# An antibody Fv on the helix and loop of a SpoVG family protein

The target is a SpoVG family protein from the Microgenomates group of bacteria. SpoVG takes its name from a sporulation gene of Bacillus.

Target sequence: MEMRDVKIKVFIKDKGNLIANANVSINTVLFSFVTIKGFQIWKSDRFNERLQEQVNITPPTKQTYGRYTPQVFFEDKNKWFELEQMVYDAFNTERQKGNSKPATEEVNIDDIPDNL

The site joins two surfaces. One is a helical stretch from K77 to Q96, where F81 and M86 sit among charged and polar residues such as K77, K79, E82, Q85, D89 and R95. The other is a loop from E49 to Q54, with the aromatic F47 beside it.

The binder is an antibody Fv, with a heavy chain (HC) and a light chain (LC), each numbered sequentially from its first residue.

Starting sequences: VH: EVQLQESGPSLVKPSQTLSLTCSVTGDSIKYHAYSWIRKFPGNKLEYMGYIYNERNTKYHPSLKSRISITRDTSKNQHYLQLSSVTTEDTATYYCANTNKGYWGEGTLVTVSA VL: DIVLTQSPATLSVTPGDSVSLSCRASQSDDIPVHWYQQKSHESPRLLIKYTSLLQSGIPSRFSGSGSGTDFTLSINSVETEDFGMYFCQQYDKTPYTFGGGTKLEIK

Computed backbone of the complex, before any changes:
């Protein structure tokens, strides 16, 4: 699977620990683009050293009785890390559309607990 | 467009503290980690450390006793301090956002009596 | 520490040649490798993240591959603008480390 054949659409969430959703379309040999909906970008209390931010990106999950079970699994962890980076890059692009470069006040408006 | 620029003295005496500033334009440093990397004579690169914020800072183990990386978000700058320098600290110093691949132009610092 | 060994140290080619630059990791944890280009008096330029993820704005003649301890940066049909230094980097395990570099130069 070549990561260049990936299209990502990000939907920013303004409240809570879930800060964005993403739909990931992967160009497959057999079926052309297949879209997997429901990737999640979470505010995290742990620093993600791969992404250099306190975020956690997960594939789609199903909630049953308060538990989240993954609906999608990537068997090659390095391919998952490549996709994770692409989702993060798309998230950053989308997040910056509202911020046209004033560096003021962005930290103070976070309703999510600062786990730093 | 994001730009990073290093500034500070080009000559530092042994035993002194090397202090450098990285000025960032085109993005806010509040949201991303920024790194210091140095290039020794002979083209060897060493990752010195990063700052995400005051609670998430990491240093190369060999430098941990004498390095400090800090930031001032109101000036959109981050800083390197390296204490007790020797001639072995002579290098070109870069600041960077390595995840996005943004690097400054680098500044040569010579440590000489 | 993970040592990244790049070979060859210098690679002399004619524009139009296709080349491969090697980066070997001292440990077999199958960590991803990132590739940078640095031309004389310029800042490093990120080419590839995570072994094979070509960065935006980088020509498609650049590609990366590898797994385990062996990683390769490939340039199909080298152009005159491609001459310079190439570094690999790992950003998975501290301390983060760079390879010693490969100089790509005109024959």
């Amino acid at each position: 699977m070549e990561m260049r054949d990936v299209k990502i659409k990000v939907f920013i969430k303004d409240k809570g620990n879930l800060i964005a959703n993403a739909n990931v379309s992967i160009n497959t040999v057999l079926f052309s683009f297949v879209t997997i909906k429901g990737f999640q970008i979470w505010k995290s209390d742990r620093f993600n050293e791969r992404l250099q931010e306190q975020v956690n990106i997960t594939p789609p999950t199903k909630q049953t009785y308060g538990r989240y079970t993954p609906q999608v699994f990537f068997e090659d962890k390095n391919k998952w890390f490549e996709l994770e980076q692409m989702v993060y890059d798309a998230f950053n692009t989308e997040r910056q559309k509202g911020n046209s470069k004033p560096a003021t006040e962005e930290v103070n408006i976070d309703d999510i607990p600062d786990n730093l | 467009e994001v730009q990073l620029q290093e500034s500070g003295p080009s000559l530092v005496k042994p035993s002194q503290t090397l202090s450098l500033t990285c000025s960032v334009t085109g993005d806010s440093i509040k949201y991303h980690a920024y790194s210091w990397i140095r290039k020794f004579p002979g083209n060897k690169l060493e990752y010195m450390g990063y700052i995400y914020n005051e609670r998430n800072t990491k240093y190369h183990p060999s430098l941990k006793s004498r390095i400090s990386i800090t930031r001032d978000t109101s000036k959109n700058q981050h800083y390197l301090q390296l204490s007790s320098v020797t001639t072995e600290d002579t290098a070109t110093y870069y600041c960077a956002n390595t995840n996005k691949g943004y690097w400054g132009e680098g500044t040569l610092v010579t440590v000489s009596a | 520490d993970i040592v990244l060994t790049q070979s060859p140290a210098t690679l002399s080619v004619t524009p139009g040649d296709s080349v491969s630059l090697s980066c070997r990791a001292s440990q077999s944890d199958d960590i991803p490798v990132h590739w940078y280009q640095q031309k004389s008096h310029e800042s490093p330029r990120l080419l590839i993240k995570y072994t094979s993820l070509l960065q935006s704005g980088i020509p498609s003649r650049f590609s990366g591959s590898g797994s385990g301890t062996d990683f390769t940066l490939s340039i199909n049909s080298v152009e005159t603008e491609d001459f310079g230094m190439y570094f690999c980097q790992q950003y998975d395990k501290t301390p983060y480390t760079f390879g010693g570099g490969t100089k790509l130069e005109i024959k």

In the starting model, HC Y50 and Y52 lay on target F47, HC K58 formed a salt bridge with E49, and HC N99 bonded to the backbone of R50. The light chain covered the helix, with K49 paired to D89 and Y50 and L53 against Q85. Every structure here was computed, and every effect on binding was read from how a structure prediction model scored the interface; nothing was measured.

Each round was compared with the reference, the best design up to that point.

## The heavy-chain centre, over F47 and the loop

In round 1, HC K100Q with LC D30N appeared beneficial to binding, by a plain predicted margin, and became the reference. HC K100 had only grazed target N92 and Q96, whereas Q100 hydrogen-bonded to D89 and packed on N92. LC N30 kept the backbone bond to N78 but lost the side-chain one. Glutamine's polar amide probably suited this polar patch, though the two edits were not separated.

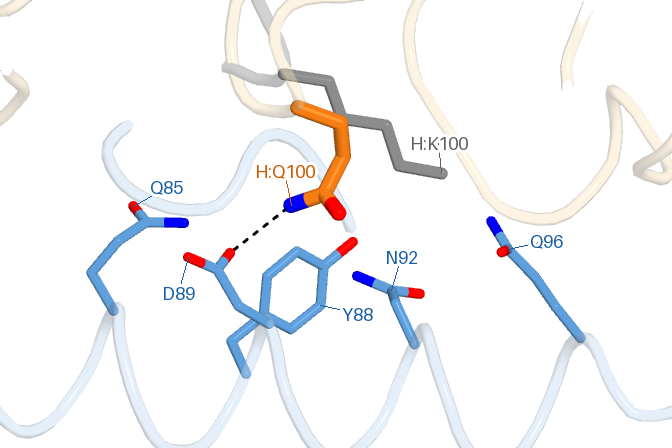
HC K100Q beside target Q85, Y88, D89, N92 and Q96, with the old side chain gray, the new one orange and the target's residues blue. Throughout, dashed lines are the polar contacts of just the one model drawn; the discussion ignores those that don't recur across predictions.

In round 2, as a result of HC Y50F/Y52F/N99K with LC L53I, predicted affinity decreased sharply, and the reference stood. In the reference, HC Y50 packed on F47 and bonded to E49, Y52 packed on F47, E53 and Q54 and bonded to the backbone of Q54, and N99 reached the backbone of R50 and the side chain of Q85. LC L53 lay on M3 and M86. The model could not settle how the variant docks. Phenylalanine keeps tyrosine's ring but not its hydroxyl, which may explain part of the loss.

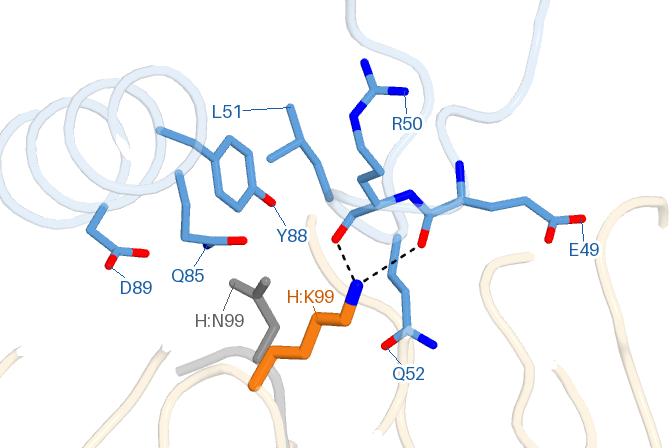
HC N99K near target E49, R50, L51, Q52, Q85, Y88 and D89.

In round 3, HC Y50N/Y52S/Y102H with LC K49L left the binder's predicted hold on the target much looser than the reference's, so nothing was carried forward. The first two edits took both rings away from F47, and the last removed the lysine paired with D89. HC Y102 had only brushed Q96. No reliable docking emerged. Small polar side chains probably cover an aromatic residue like F47 poorly, but the edits cannot be told apart.

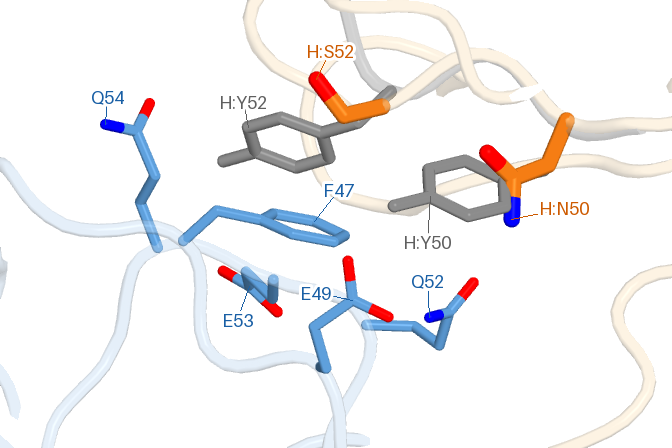
HC Y50N and Y52S, laid onto the reference's pose, with target F47, E49, Q52, E53 and Q54.

In round 4, the HC Y31G/A33G/Q100I variant with LC Y50N lost a great deal of predicted affinity, and the reference was kept. HC Y31 had packed on R95, and A33 had packed on F47 and Q52 while pairing backbone to backbone with Q52. HC Q100 had bonded to D89, and LC Y50 had covered F81, E82 and Q85. Again the model gave no dependable placement. Isoleucine cannot hydrogen-bond to D89 through its side chain, one plausible cost among several.

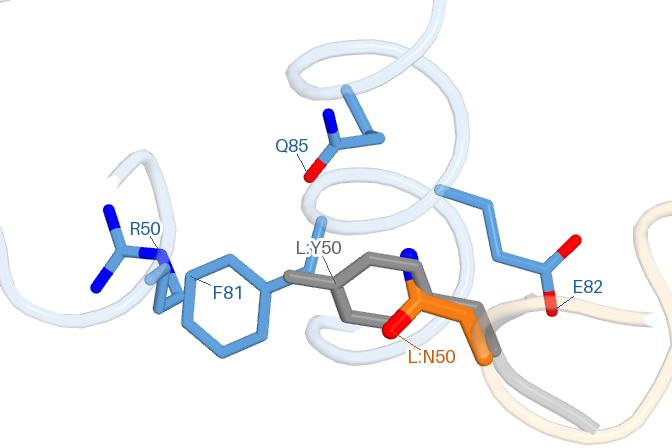
LC Y50N, laid onto the reference's pose, with target R50, F81, E82 and Q85.

In round 5, HC A33P/N56G with LC L54I appeared detrimental to binding, a plain predicted loss, and the reference remained. HC A33 sat against F47 and Q52 with its backbone paired to Q52, N56 packed on F47, and LC L54 had no lasting contact. The variant's docking was uncertain. Proline's rigid ring may have disturbed the backbone pairing, though N56G also removed a side chain from F47.

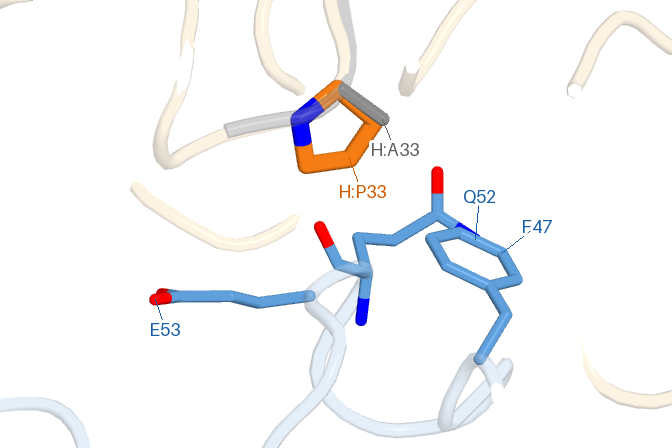
HC A33P, laid onto the reference's pose, with target F47, Q52 and E53.

## The light-chain loops, over K77 and E49

In round 6, as a result of LC I31P/T51V/D92E/Y96W, predicted affinity increased plainly, and the variant became the reference. P31 now made a backbone hydrogen bond to N78, V51 packed on N78, and E92 formed a salt bridge with K77. W96 exchanged tyrosine's hydrogen bond to E49 for packing on it. The pose shifted: LC N30 gained a bond to D76, while HC Y31 left R95 and HC H32 lost its bonds to Y88 and N92. The opposite charges of E92 and K77 probably helped, but the four edits share the credit.

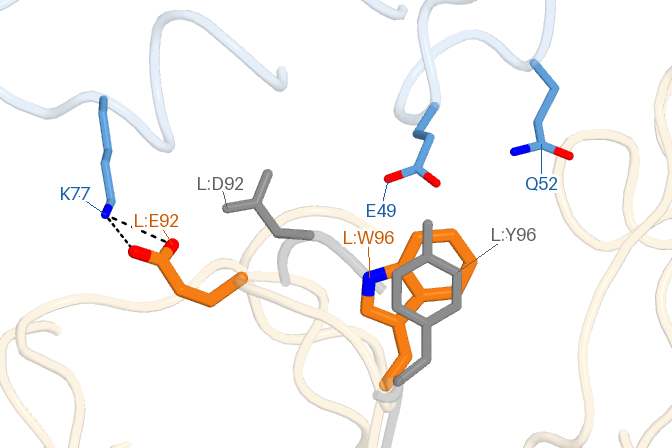
LC D92E and Y96W near target E49, Q52 and K77, with the old binder laid onto the new pose.

In round 7, HC N53S/E54D with LC Y50V/Y91F left the binder's predicted hold about as it was, and the reference was retained. LC V50 still packed on F81 and Q85 but gave up the bond to the backbone of R50. LC F91 lost the bond to the backbone of E49 and packed on Q52 instead. The heavy-chain edits lay where contact was marginal or absent. In a shifted pose, HC Y50 lost E49 while HC Y31 regained R95 and H32 regained Y88; such exchanges may have balanced out.

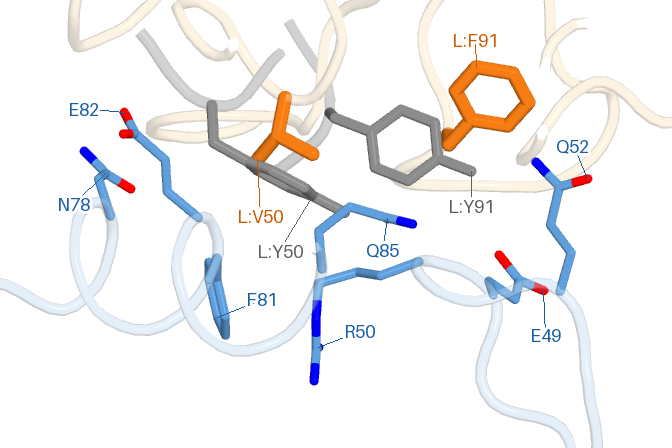
LC Y50V and Y91F near target E49, R50, Q52, N78, F81, E82 and Q85.

In round 8, the HC A33L variant with LC S52P/Y91V lost much of its predicted affinity, and the reference did not change. HC L33 kept Q52 but lost F47. LC S52 had bonded to K79 and E82, and P52 merely packed on E82. LC V91 lost the bond to the backbone of E49. HC Y50 also parted from E49. Neither proline nor valine has a side chain that can hydrogen-bond, which fits the light-chain losses.

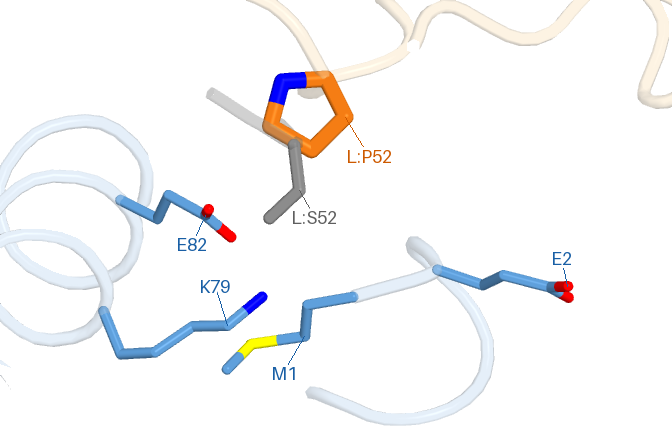
LC S52P near target M1, E2, K79 and E82.

In round 9, HC R55I with LC Y91E appeared detrimental to binding, with a plain predicted loss, and the reference held its place. HC R55 had packed on I109 and I112 in the target's tail, and I55 did not. LC E91 lost the bond to the backbone of E49. HC Q100 regained D89, but this did not make up the difference. A glutamate near target E49 probably met like charge.

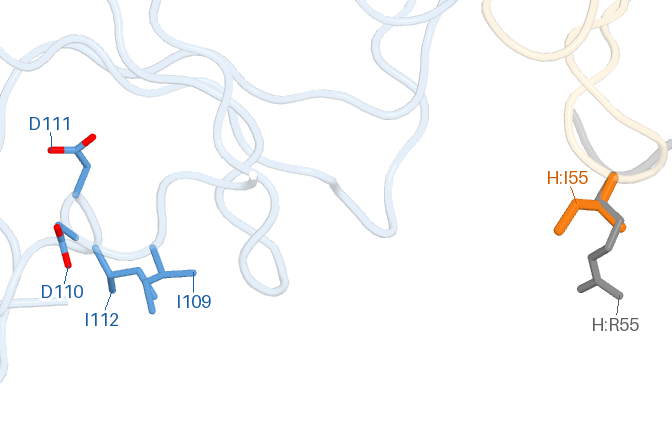
HC R55I near target I109, D110, D111 and I112.

## The helix around N92 and R95

In round 10, as a result of HC Q100R with LC P31K, predicted affinity decreased sharply, leaving the reference as before. HC R100 made only marginal contact with Y88, N92 and Q96. LC K31 lost the backbone bond to N78, its neighbour N30 let go of D76 and N78, and P32 came off F81. HC A33 regained its pairing with Q52. The contacts show the light-chain loop releasing the helix, but not which edit caused it.

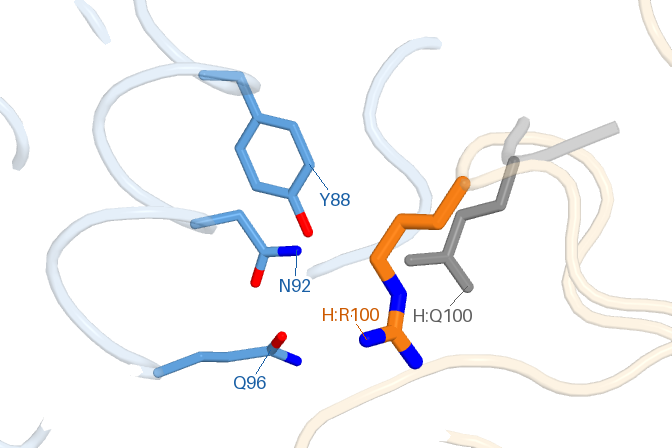
HC Q100R near target Y88, N92 and Q96.

In round 11, HC Q100R, this time with LC V51T, left the binder's predicted hold plainly looser than the reference's, so neither edit was kept. R100 packed on N92 but came close to R95, where like charges probably repel. LC T51 lost its packing on N78, and N30 again let go of D76 and N78. New contacts, including a salt bridge from LC K49 to D89, did not compensate.

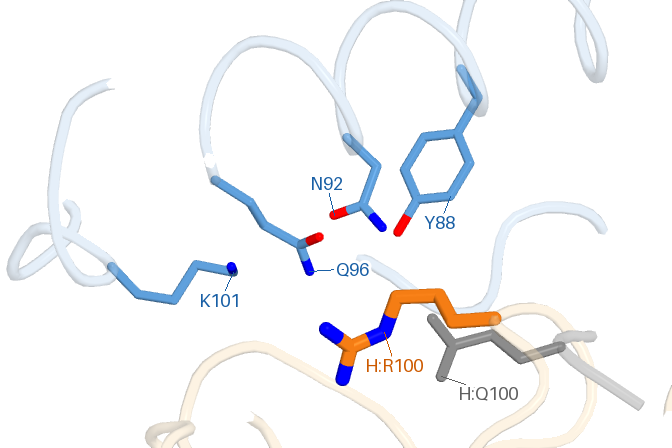
HC Q100R near target Y88, N92, Q96 and K101.

In round 12, the HC Y31R/H32Q/N56V variant gained predicted affinity by a plain margin and became the reference. HC H32 had made no lasting contact; Q32 bonded to the backbone of L51 and to Y88, and packed on Q52. V56 still packed on F47. R31 stood near R95, an apparent like-charge cost. HC A33 again paired with Q52, and Y52 bonded to the backbone of Q54. Glutamine's amide suits such polar partners, a likely but unisolated source of the gain.

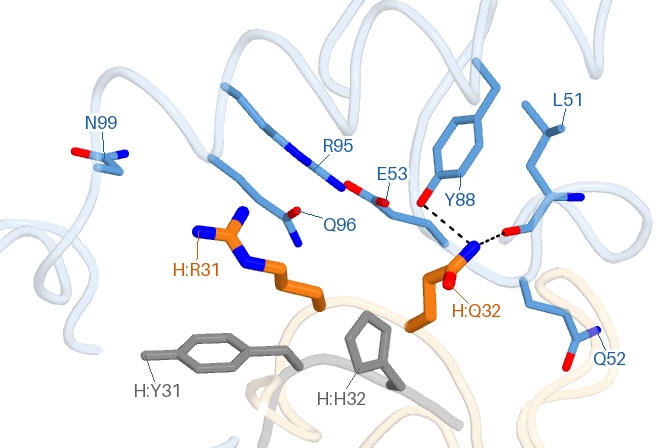
HC Y31R and H32Q near target L51, Q52, E53, Y88, R95, Q96 and N99.

## The light-chain face, over F81

In round 13, LC Y50E/Y91W appeared strongly detrimental to binding in the prediction, and the reference stayed. LC Y50 had packed on R50, F81 and E82, while Y91 had bonded to Q52 and to the backbone of E49. The model found no trustworthy docking. At position 50, an acid probably sits badly beside F81 and E82, but the tryptophan may have contributed too.

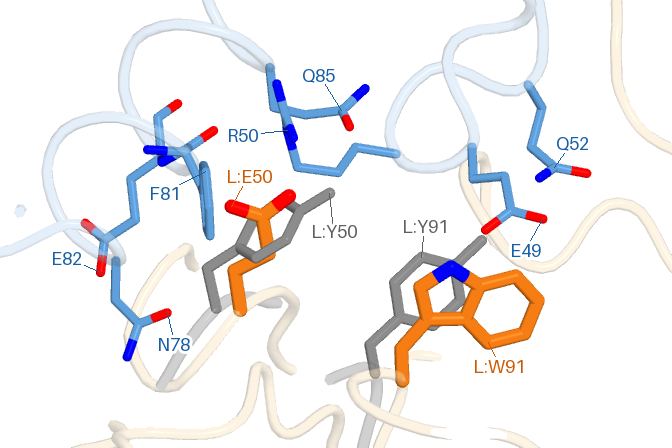
LC Y50E and Y91W, laid onto the reference's pose, with target E49, R50, Q52, N78, F81, E82 and Q85.

In round 14, as a result of HC E54V/R55L with LC P32E/Y50R, predicted affinity decreased sharply, and no edit was carried forward. The two heavy-chain residues had no lasting contacts, whereas LC P32 packed on F81 and Y50 on R50, F81 and E82. Docking was left unresolved. Two charged side chains probably replaced good cover for F81 with poor cover.

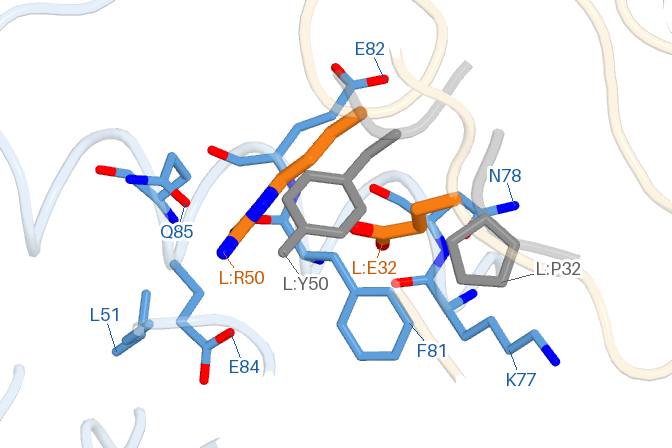
LC P32E and Y50R, laid onto the reference's pose, with target L51, K77, N78, F81, E82, E84 and Q85.

In round 15, HC D27M/Y50R/Y52D with LC Y50F left the binder's predicted hold far looser than the reference's, which stood. HC R50 gained a salt bridge with E49 but lost F47. HC D52 kept F47 but lost E53 and Q54, and an acid beside E53 is probably unfavourable. LC F50 still covered R50, F81 and E82. HC Q32 lost the backbone of L51, and V56 lost F47.

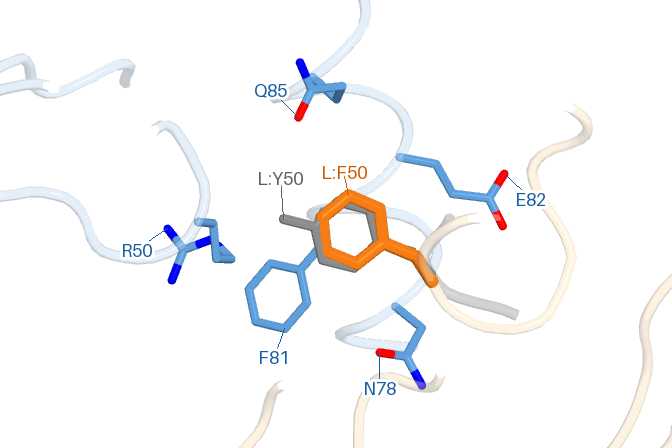
LC Y50F near target R50, N78, F81, E82 and Q85.

## The light-chain rim and the F47 contact

In round 16, the LC L54R/K93E/T94L variant kept its predicted affinity, about level with the reference, which was not replaced. None of the three original residues had a lasting contact. R54 formed a salt bridge with E2 but also neared R4, so attraction and repulsion may have offset each other. E93 touched nothing steadily, and L94 only skimmed E49.

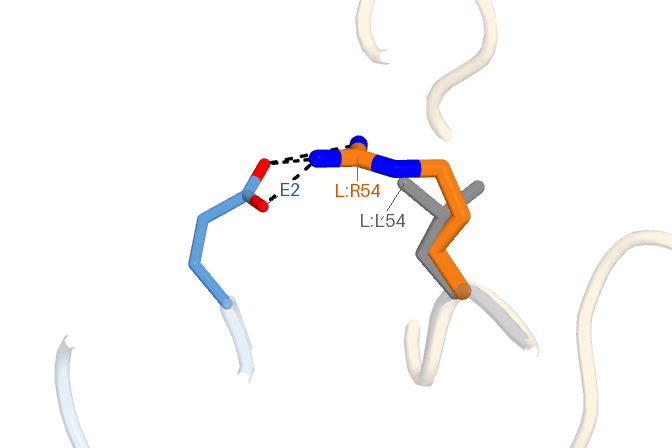
LC L54R near target E2.

In round 17, HC Y52R with LC D29N/K49R/L53V appeared highly detrimental to binding in the prediction, and the reference was unchanged. HC Y52 had packed on F47, E53 and Q54; LC K49 had bonded to Q85, and L53 had packed on E82, Q85 and M86. LC D29 had scarcely met K77. No firm docking was found. Arginine might attract E53, but it lacks the ring that lay on F47, a possible reason among four edits.

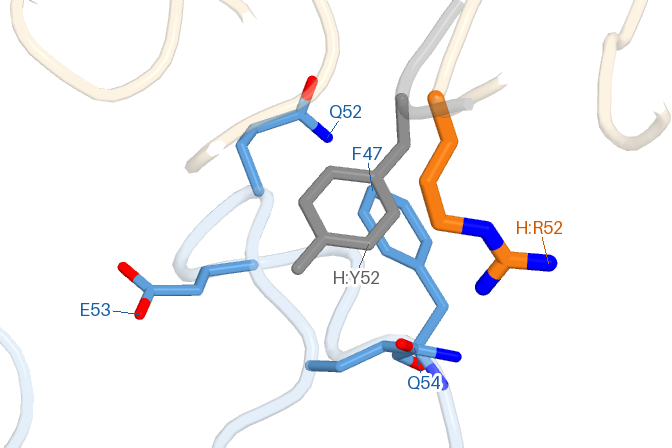
HC Y52R, laid onto the reference's pose, with target F47, Q52, E53 and Q54.

In round 18, as a result of HC T57I with LC L54R/K93E, predicted affinity held at about the reference's level, and the reference stayed. None of these positions had a lasting target contact before or after, and this time R54 did not pair with E2. The near-level result fits edits made outside the working contacts.

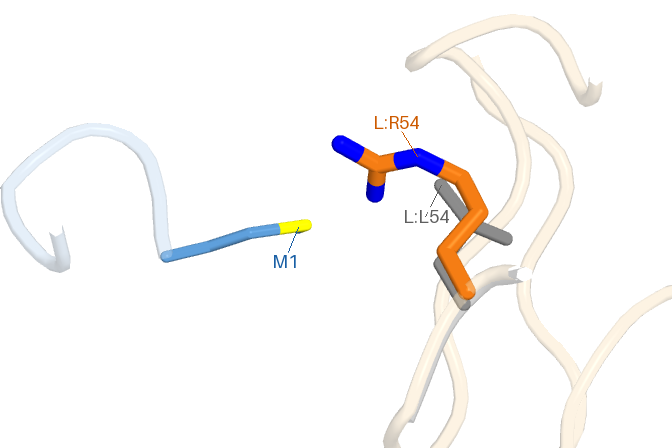
LC L54R near target M1.

## The overall best

The best design was the one from round 12, predicted to bind far better than the start. It carries HC Y31R/H32Q/N56V/K100Q and LC D30N/I31P/T51V/D92E/Y96W.

Final sequences: VH: EVQLQESGPSLVKPSQTLSLTCSVTGDSIKRQAYSWIRKFPGNKLEYMGYIYNERVTKYHPSLKSRISITRDTSKNQHYLQLSSVTTEDTATYYCANTNQGYWGEGTLVTVSA VL: DIVLTQSPATLSVTPGDSVSLSCRASQSDNPPVHWYQQKSHESPRLLIKYVSLLQSGIPSRFSGSGSGTDFTLSINSVETEDFGMYFCQQYEKTPWTFGGGTKLEIK

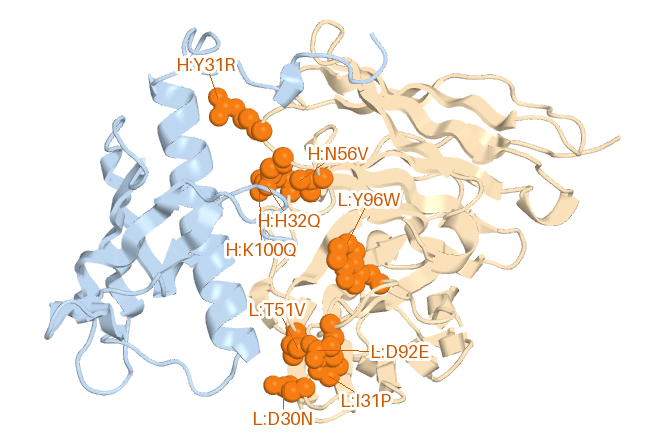
The whole final complex, with the target pale blue, the binder pale orange and the side chains that differ from the start as orange spheres.

## What this target wants from a binder

The predictions favor aromatic cover with a hydroxyl over F47 and the loop. HC Y50 and Y52 fill this role, and every round that replaced them lost heavily, though always with other edits present. Between them, HC A33 is best kept small: glycine, proline and leucine all appeared in losing rounds. HC N99 offers an amide to the loop backbone; its one replacement, lysine, also came in a losing group.

Toward Y88, D89 and N92, neutral polar side chains are favored. HC Q32 and Q100 supply them, while arginine at HC 100 lost in both its rounds, in mixed company. HC K58 pairs with E49 and was never varied.

On the helix, LC Y50 covers F81. Valine there came in a level round, but asparagine, glutamate and arginine came in heavy losses, so an uncharged side chain with some bulk seems safest. LC S52 should keep its hydroxyl for K79 and E82, and LC N30 and P31 hold N78 and its surroundings. LC E92 suits K77. LC Y91 tolerated phenylalanine in a level round, but not valine, glutamate or tryptophan in their groups.

The main things to avoid are acids beside E49, E53 or E82, extra positive charge near R95, and loss of the rings over F47. LC 54 and 93 and HC 57 look peripheral, so changes there are expected to matter little.